# Side-chain swaps in a nanobody against a Comamonadaceae transmembrane protein

Target, a Comamonadaceae transmembrane protein (possibly one domain of it): MRRRNSSSAGVAVLAALAACSPVFNWRDVPLGDGLLALLPCKPDRAQRDVDLAGRTVSLEMAGCAAGDATFAVARMDGGSSPAEAQQRMEAWRASARAPWRARGQVQETPGRVPGAAQVPASVDLVADGDTGSSTGVQQASMRWFARADGAGRYTLYQATVLGRPSDAQALETFWEGLRLR

Starting nanobody, numbered sequentially along the chain: DVQLVESGGGLVQAGGSLRVSCAASGRTLSKYEMGWFRQAPGKEREFVAAIDLILFLPYYADSVKGRFTISRDSAKNTVYLQMNSLKPEDTAVYYCAAPDAKKWNIEKPESETLYWGQGTQVTVSS

Backbone model:
Amino acid sequence: MRRRNSSSAGVAVLAALAACSPVFNWRDVPLGDGLLALLPCKPDRAQRDVDLAGRTVSLEMAGCAAGDATFAVARMDGGSSPAEAQQRMEAWRASARAPWRARGQVQETPGRVPGAAQVPASVDLVADGDTGSSTGVQQASMRWFARADGAGRYTLYQATVLGRPSDAQALETFWEGLRLR
Amino acid sequence: DVQLVESGGGLVQAGGSLRVSCAASGRTLSKYEMGWFRQAPGKEREFVAAIDLILFLPYYADSVKGRFTISRDSAKNTVYLQMNSLKPEDTAVYYCAAPDAKKWNIEKPESETLYWGQGTQVTVSS
Repeated sequence: MRRRNSSSAGVAVLAALAACSPVFNWRDVPLGDGLLALLPCKPDRAQRDVDLAGRTVSLEMAGCAAGDATFAVARMDGGSSPAEAQQRMEAWRASARAPWRARGQVQETPGRVPGAAQVPASVDLVADGDTGSSTGVQQASMRWFARADGAGRYTLYQATVLGRPSDAQALETFWEGLRLR
Repeated sequence: DVQLVESGGGLVQAGGSLRVSCAASGRTLSKYEMGWFRQAPGKEREFVAAIDLILFLPYYADSVKGRFTISRDSAKNTVYLQMNSLKPEDTAVYYCAAPDAKKWNIEKPESETLYWGQGTQVTVSS
């Protein structure tokens, strides 16, 4: 009656399975008053001043890493006119695009985020990295969009997935989870 | 387990330009920032510039805004500092830095540890 099992091995296998937590644990993450994002993990948050085409702008961020990728949303003040918002959005996209343009693998397409301002228009960007021996980032997926409030003030957003998630469905979950309020 | 390798320092006359670079290796997909600090003789090490590795947005110390530009090549995991309109007070050892963990605040680290390169000397003669 000692079924000597490979109980150690069996228990180790079961313990390994029991120790495997969900890689993605999606939850609502507010970013300011205007955006509710869906992130796959408990977010880290930060705020800092950044340079945007010679202008200092306060940037608020939330993000976390899961499944071999980093998921983040950020917001900045877009000013009080469509023209100002457009100029700031263009500068933001240009800064974010610059690390990738030498590689020839950047694709921009019109974006769609329900409720987003029409000016500045929403833009999606996918950058595919060099697959050689470099330790650089292999892929980035980015989305810019804006919210205009009832007082004519603009907030600009960037949503980013850095790397390739281990579950391809995670990209769709993240993008569809972006909700302007 | 991050290694930072700086290059490009040297001697330049005031008003001149110089570009330094920093290559990072190791497990760096989770690094949120890389940046530059400098230390002049007899002074404390001070922040110069950093770039967000997720949002790709730079930020600068007031003393270098408009003169220095930080940029990144994501394929090489390399950060550059282009220094223009150099002044004698820019003379210092320039250090590349990256956070030890997934931190977004290189300028004011919340953790006690940054990875540092060995530094590269920049000398600006008057």

Nothing here was measured; all structures and effects on binding came from computational prediction.

## The CDR2 and CDR3 contacts

Step 1 made the binder swaps F56G, P58T and W104G. F56 had packed against target A96, P99, W100 and M142, P58 had hydrogen-bonded backbone to backbone with target D51, and W104 had covered target A46 and M61 to G63. As I read the prediction, this was a large loss for binding. No reliable pose emerged, perhaps because two large rings disappeared at once.

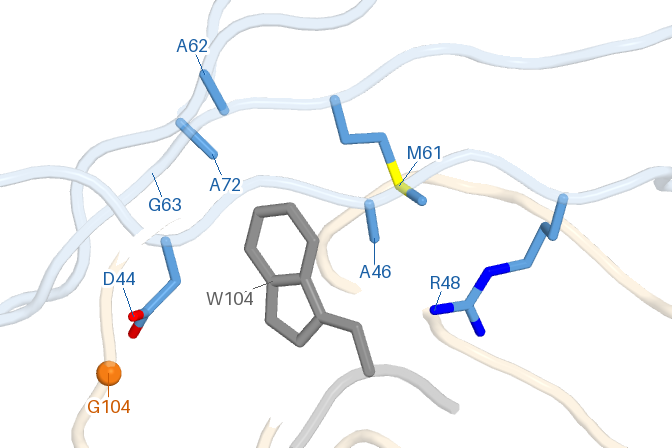
W104G laid onto the parent's pose near target A46 and M61, with old side chain gray, new orange and target residues blue. Dashes in these pictures mark polar contacts in a single prediction; the text counts only contacts that most of the models share.

Step 2 combined G26L, L53P and L57F. G26 and L53 had grazed target T135 and L162, while L57 lay against target V50 and W92. With these introduced, predicted affinity fell. F57 reached more of the target, but the pose shifted and the backbone bonds to target S95 and D51 broke. The ring may have been too bulky.

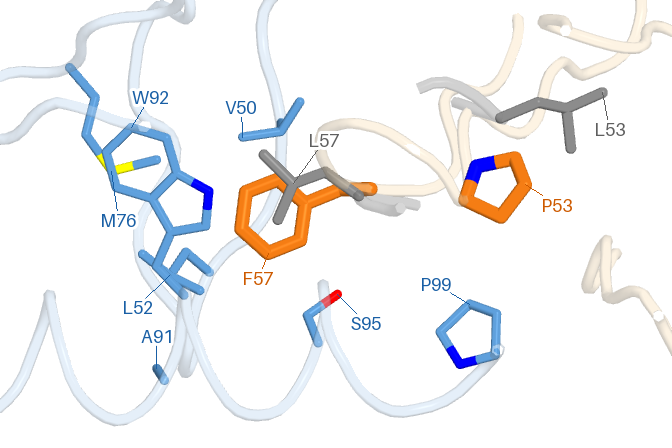
L57F and L53P near target V50, L52 and W92.

Step 3 tried G26L, Y32D and Y59F. G26 and Y32 had been marginal contacts; Y59 had hydrogen-bonded to target R48 and packed against it and V50. The modelled binder gripped about as well as the parent, which stayed. F59 kept the packing in a shifted pose, suggesting that the hydroxyl was dispensable.

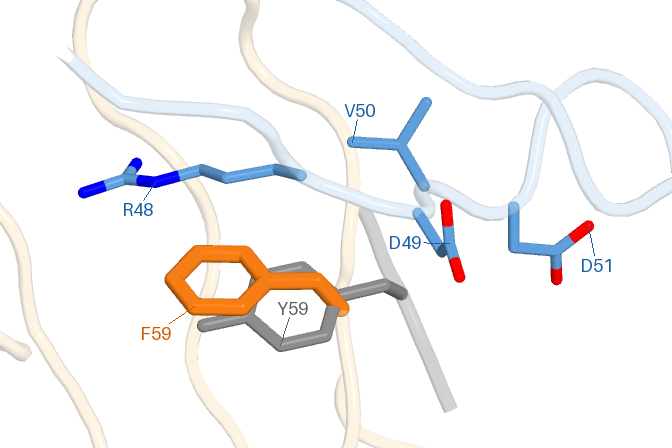
Y59F beside target R48 and V50.

Step 4 brought L29N, Y32R and F56M, of which only F56, against target A96, P99, W100 and M142, had made substantial contact. Predicted binding held steady, and the parent was kept. M56 still met target A96 and P99 and kept the backbone bond to S95, so a flexible hydrophobic chain apparently sufficed.

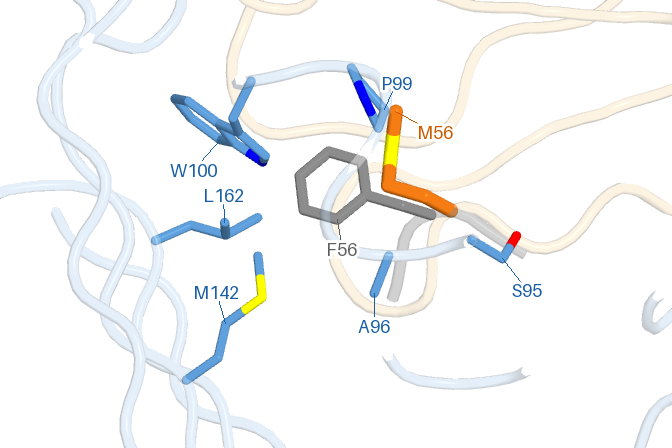
F56M among target A96, P99 and W100.

Step 5 made I54Y, P58S and K102D, where the old residues had touched target T70 and T160, D51, and A65, respectively. To my eye, the model showed a large loss. Without a trustworthy pose, crowding by tyrosine or loss of proline's rigidity remained guesses.

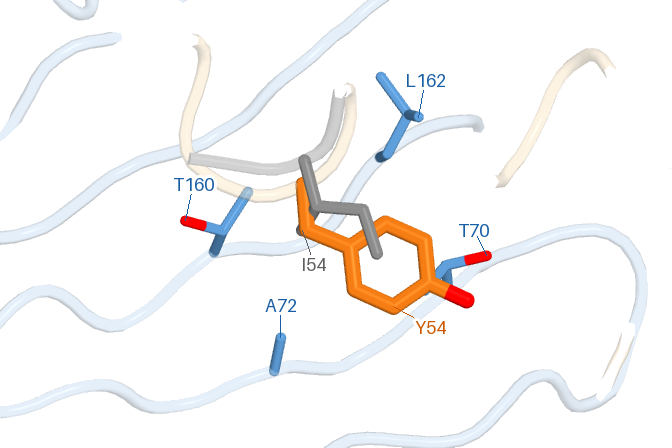
I54Y near target T70, A72 and T160.

Step 6 joined E33R, L53P and W104F. E33 had formed a salt bridge with target R48, L53 had brushed target L162, and W104 had covered the strand around target M61. With these in place, computed affinity held steady, leaving the parent unchanged. R33 lost contact, while F104 packed against target D44, M61, G63 and T70. The salt bridge seemed expendable here.

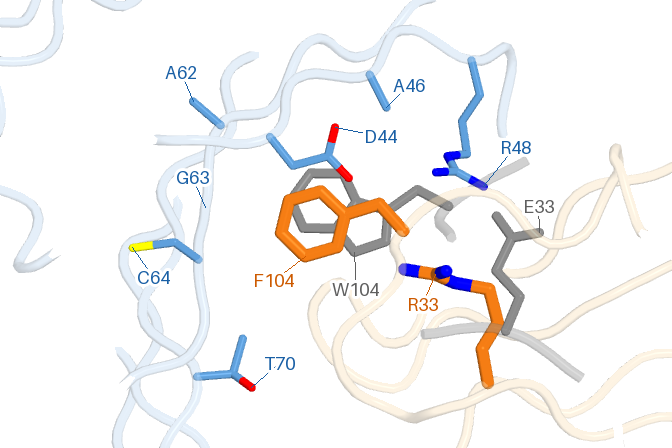
W104F and E33R near target D44, R48 and G63.

Step 7 tried L53M, Y59Q and W104Y, replacing a light touch on target L162 and the rings against target R48 and M61. This binder was predicted to grip worse. Its placement was too uncertain for contacts to explain why.

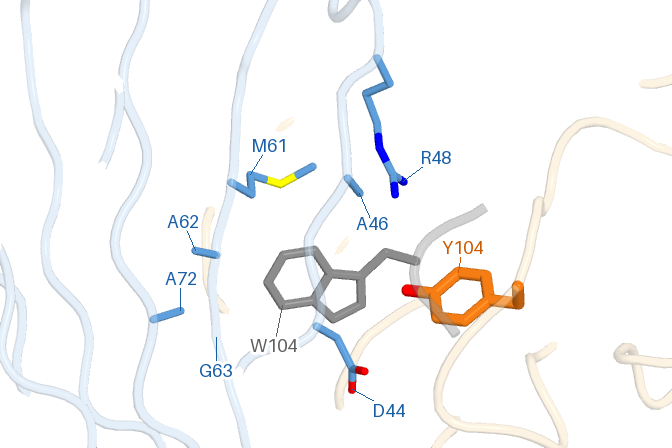
W104Y laid onto the parent's pose near target A46, R48 and M61.

## The target's V50 and W92 surface

Step 8 combined Y32E, L57K and Y59H. Y32 had skimmed target C64 and A65, L57 had packed against target V50 and W92, and Y59 against target R48 and V50. Modelled binding deteriorated against the parent. K57 traded its packing for a bond to the target's D51 backbone, H59 left target V50, and the pose moved. A charged chain probably suited this greasy patch poorly.

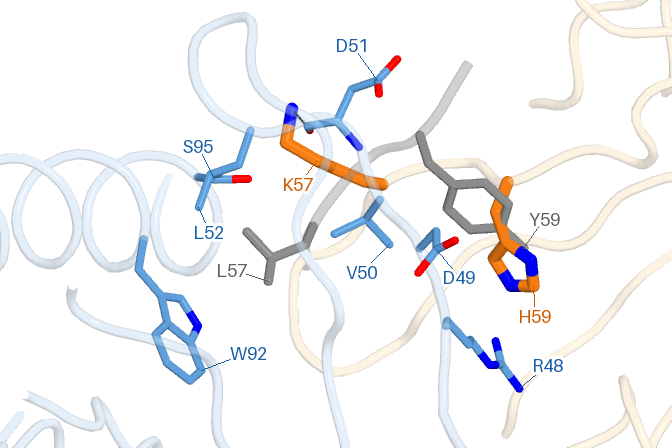
L57K and Y59H around target R48, V50 and D51.

Step 9 made L55I, P99R and A101F. L55 had rested on target L59, M61, A74 and Q158; the other two had no stable contact. I read the prediction as a gain, and this became the parent. In an adjusted pose, I55 added packing and a backbone bond to target W92, I54 gained a backbone bond to target T160, and F101 reached target T70. R99 stayed free. A closer CDR2 fit and the new ring could both have contributed.

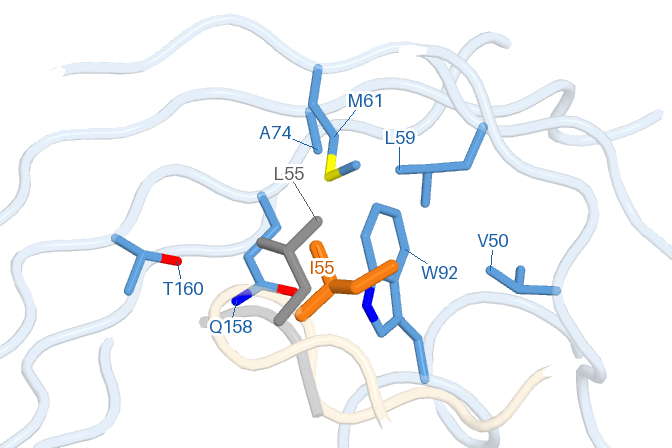
L55I among target L59, M61, W92 and Q158.

Step 10 tried L57I, Y59H and N105Y. L57 had touched target V50, L52 and W92, Y59 had held target R48, and N105 had been free. With these introduced, predicted affinity dropped. I57 kept its partners and Y105 found target A46 and R48, but H59 left R48, and binder I54 lost its packing on target T70 and T160. New peripheral contacts seemingly could not offset the displaced CDR2.

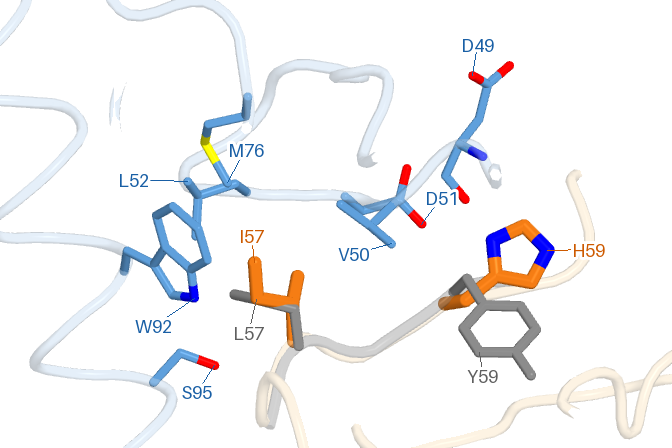
L57I and Y59H near target D49, V50 and W92.

Step 11 brought T28S, P58Y and Y59D. T28 had grazed target G136, while P58 and Y59 held target D51 and R48. The binder was expected to grip far worse. No dependable pose formed; possibly D59 was repelled by the target's acidic D49 and D51.

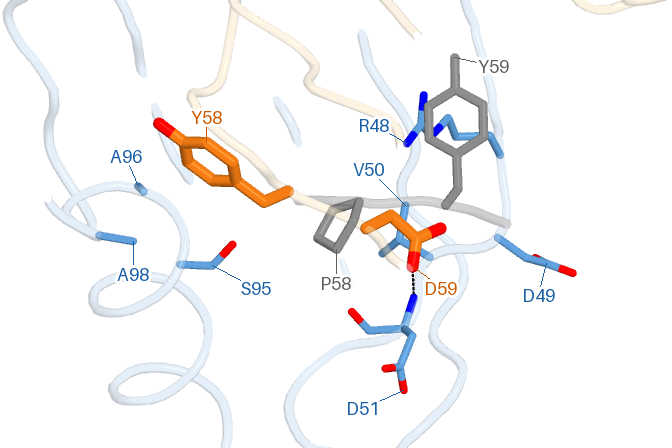
P58Y and Y59D beside target R48, D49 and D51.

## The target's strands from D44 to L162

Step 12 swapped three rings through Y59N, F101Q and W104T. They had covered target R48, T70, and D44, M61 and G63, respectively. Computed binding weakened relative to the parent. The polar replacements made faint contact at most, and the backbone bonds to target Q158, T160 and W92 vanished as the pose moved. Lost packing was the likely cause.

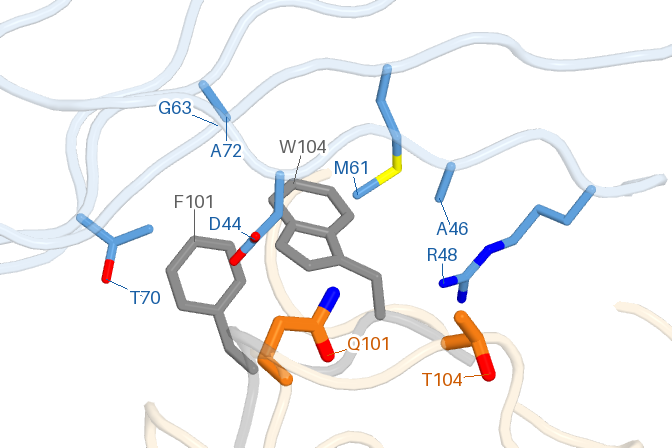
W104T and F101Q near target D44, M61 and T70.

Step 13 made E33W, I54Y and L57Y. E33 had paired with target R48, I54 had sat on target T70 and T160, and L57 on target V50, L52 and W92. In my reading, this was a large predicted loss. There was no credible pose, and three added rings may have overfilled the interface.

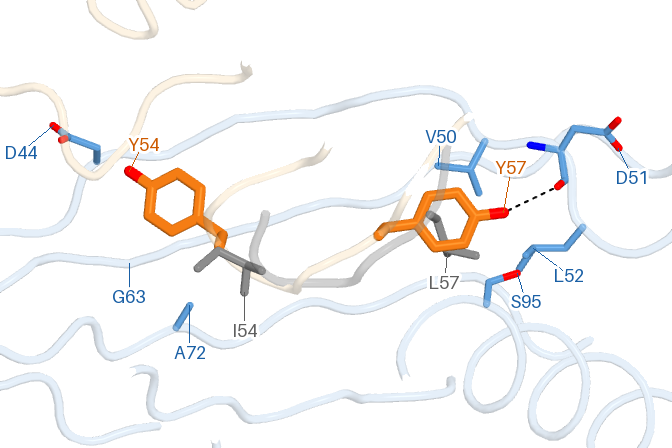
I54Y and L57Y near target A72, V50 and L52.

Step 14 combined S30G, I54V and P58K. S30 had touched target Q138, I54 target T70 and T160, and P58 target D51. With these swaps, modelled affinity fell. V54 and K58 kept their backbone bonds, but V54 packed against target A72 and L162 instead, and binder I55 lost target W92. Small changes in shape may have unseated the loop.

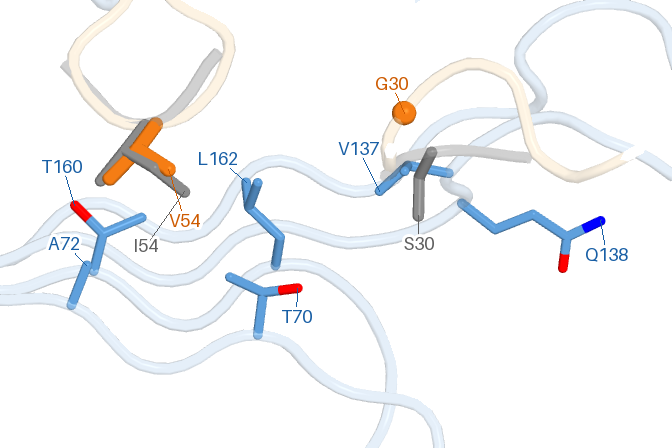
I54V and S30G near target T70, Q138 and L162.

Step 15 tried D52F, K103G and S111K. D52 had formed a salt bridge with target R48; the others had no lasting contact. This binder was predicted to grip better and became the parent. F52 packed against target R48, V50, L59 and M61, and the pose shifted, bringing binder F101 onto target D44 and M61. Covering that largely hydrophobic patch plausibly outweighed the salt bridge, though F52 was never tested alone.

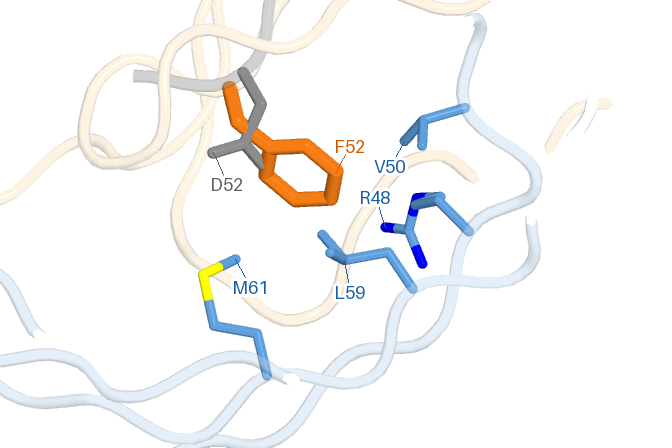
D52F against target R48, V50, L59 and M61.

Step 16 made L29S, K102T and W104G. L29 had a backbone bond to target T70, K102 skimmed target D44 and R45, and W104 by now only grazed target R48. Predicted binding improved over the parent, and all three were carried forward. S29 kept its bond, while T102 and G104 each bonded through the backbone to target D44. Unlike in step 1, the tryptophan had little packing to lose, and smaller residues probably let CDR3 settle closer.

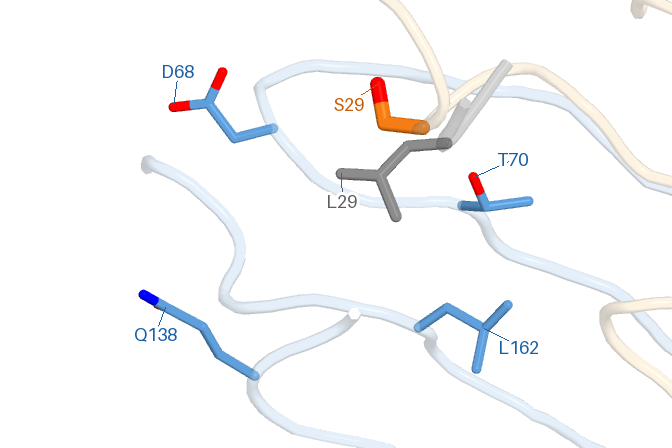
L29S near target D68 and T70.

## The hydrophobic contacts of CDR2 and CDR3

Step 17 brought F56G, L57G and K108D. F56 had lain against target A96, P99, W100 and M142, L57 against target V50 and W92, and K108 had been free. As I see it, the prediction was a large loss. G56 scarcely met the target's helix, and G57 offered only a backbone bond to target S95. Glycines presumably left the hydrophobic surface uncovered and loosened the loop.

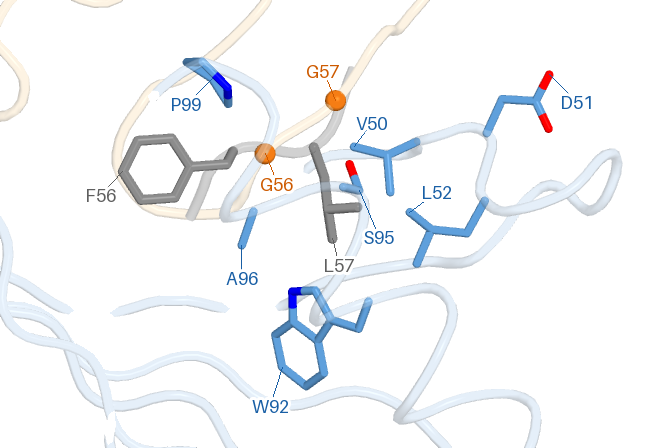
F56G and L57G near target V50, W92 and A96.

Step 18 combined F52L, L57V and F101Y. F52 had spanned target A46, R48, V50, L59 and M61, L57 had met target V50 and W92, and F101 had covered target D44, M61, G63, C64 and T70. With these introduced, computed affinity fell sharply. L52 kept only target R48 and M61, V57 lost target W92, and Y101 touched just target D44 and A65. Even conservative swaps apparently spoiled the fit when made together.

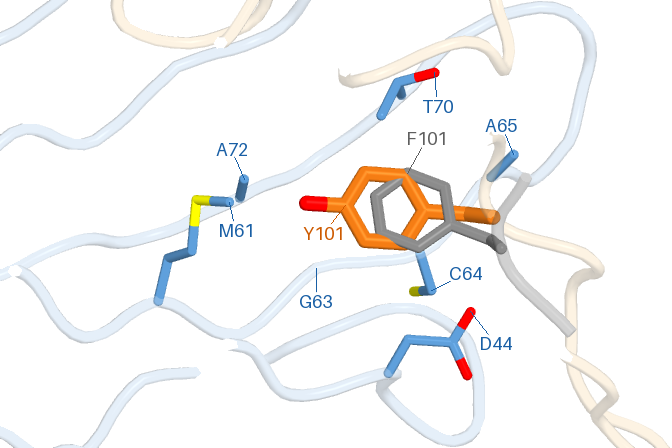
F101Y near target D44, M61 and A65.

## What the target wants

The best design came from step 16 and was predicted to bind far better than the start, with a confidently modelled interface. It carried L29S, D52F, L55I, P99R, A101F, K102T, K103G, W104G and S111K.

Its sequence: DVQLVESGGGLVQAGGSLRVSCAASGRTSSKYEMGWFRQAPGKEREFVAAIFLIIFLPYYADSVKGRFTISRDSAKNTVYLQMNSLKPEDTAVYYCAARDFTGGNIEKPEKETLYWGQGTQVTVSS

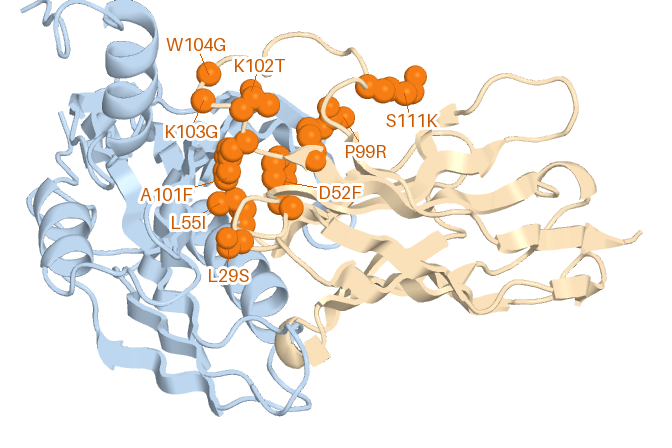
The final complex, with target pale blue, binder pale orange and side chains that differ from the start as orange spheres.

The predictions favored a hydrophobic CDR2: phenylalanine at binder 52 over target V50, L59 and M61, isoleucines at 54 and 55 with backbone bonds to target Q158, T160 and W92, and leucine at 57 against target V50 and W92. Binder 56 suited phenylalanine, with methionine tolerated; 58 suited proline beside target D51; and 59 suited tyrosine or phenylalanine against target R48. In CDR3, they favored phenylalanine at 101 and, with that ring in place, small residues at 102 to 104 whose backbones reached target D44.

Swaps came in groups, so individual blame stayed uncertain. Still, the predictions argued against glycine at binder 56, tyrosine at 54, any tested replacement of L57 or P58, and histidine or non-aromatic polar residues at 59. Salt bridges to target R48 appeared less valuable than well-fitted packing.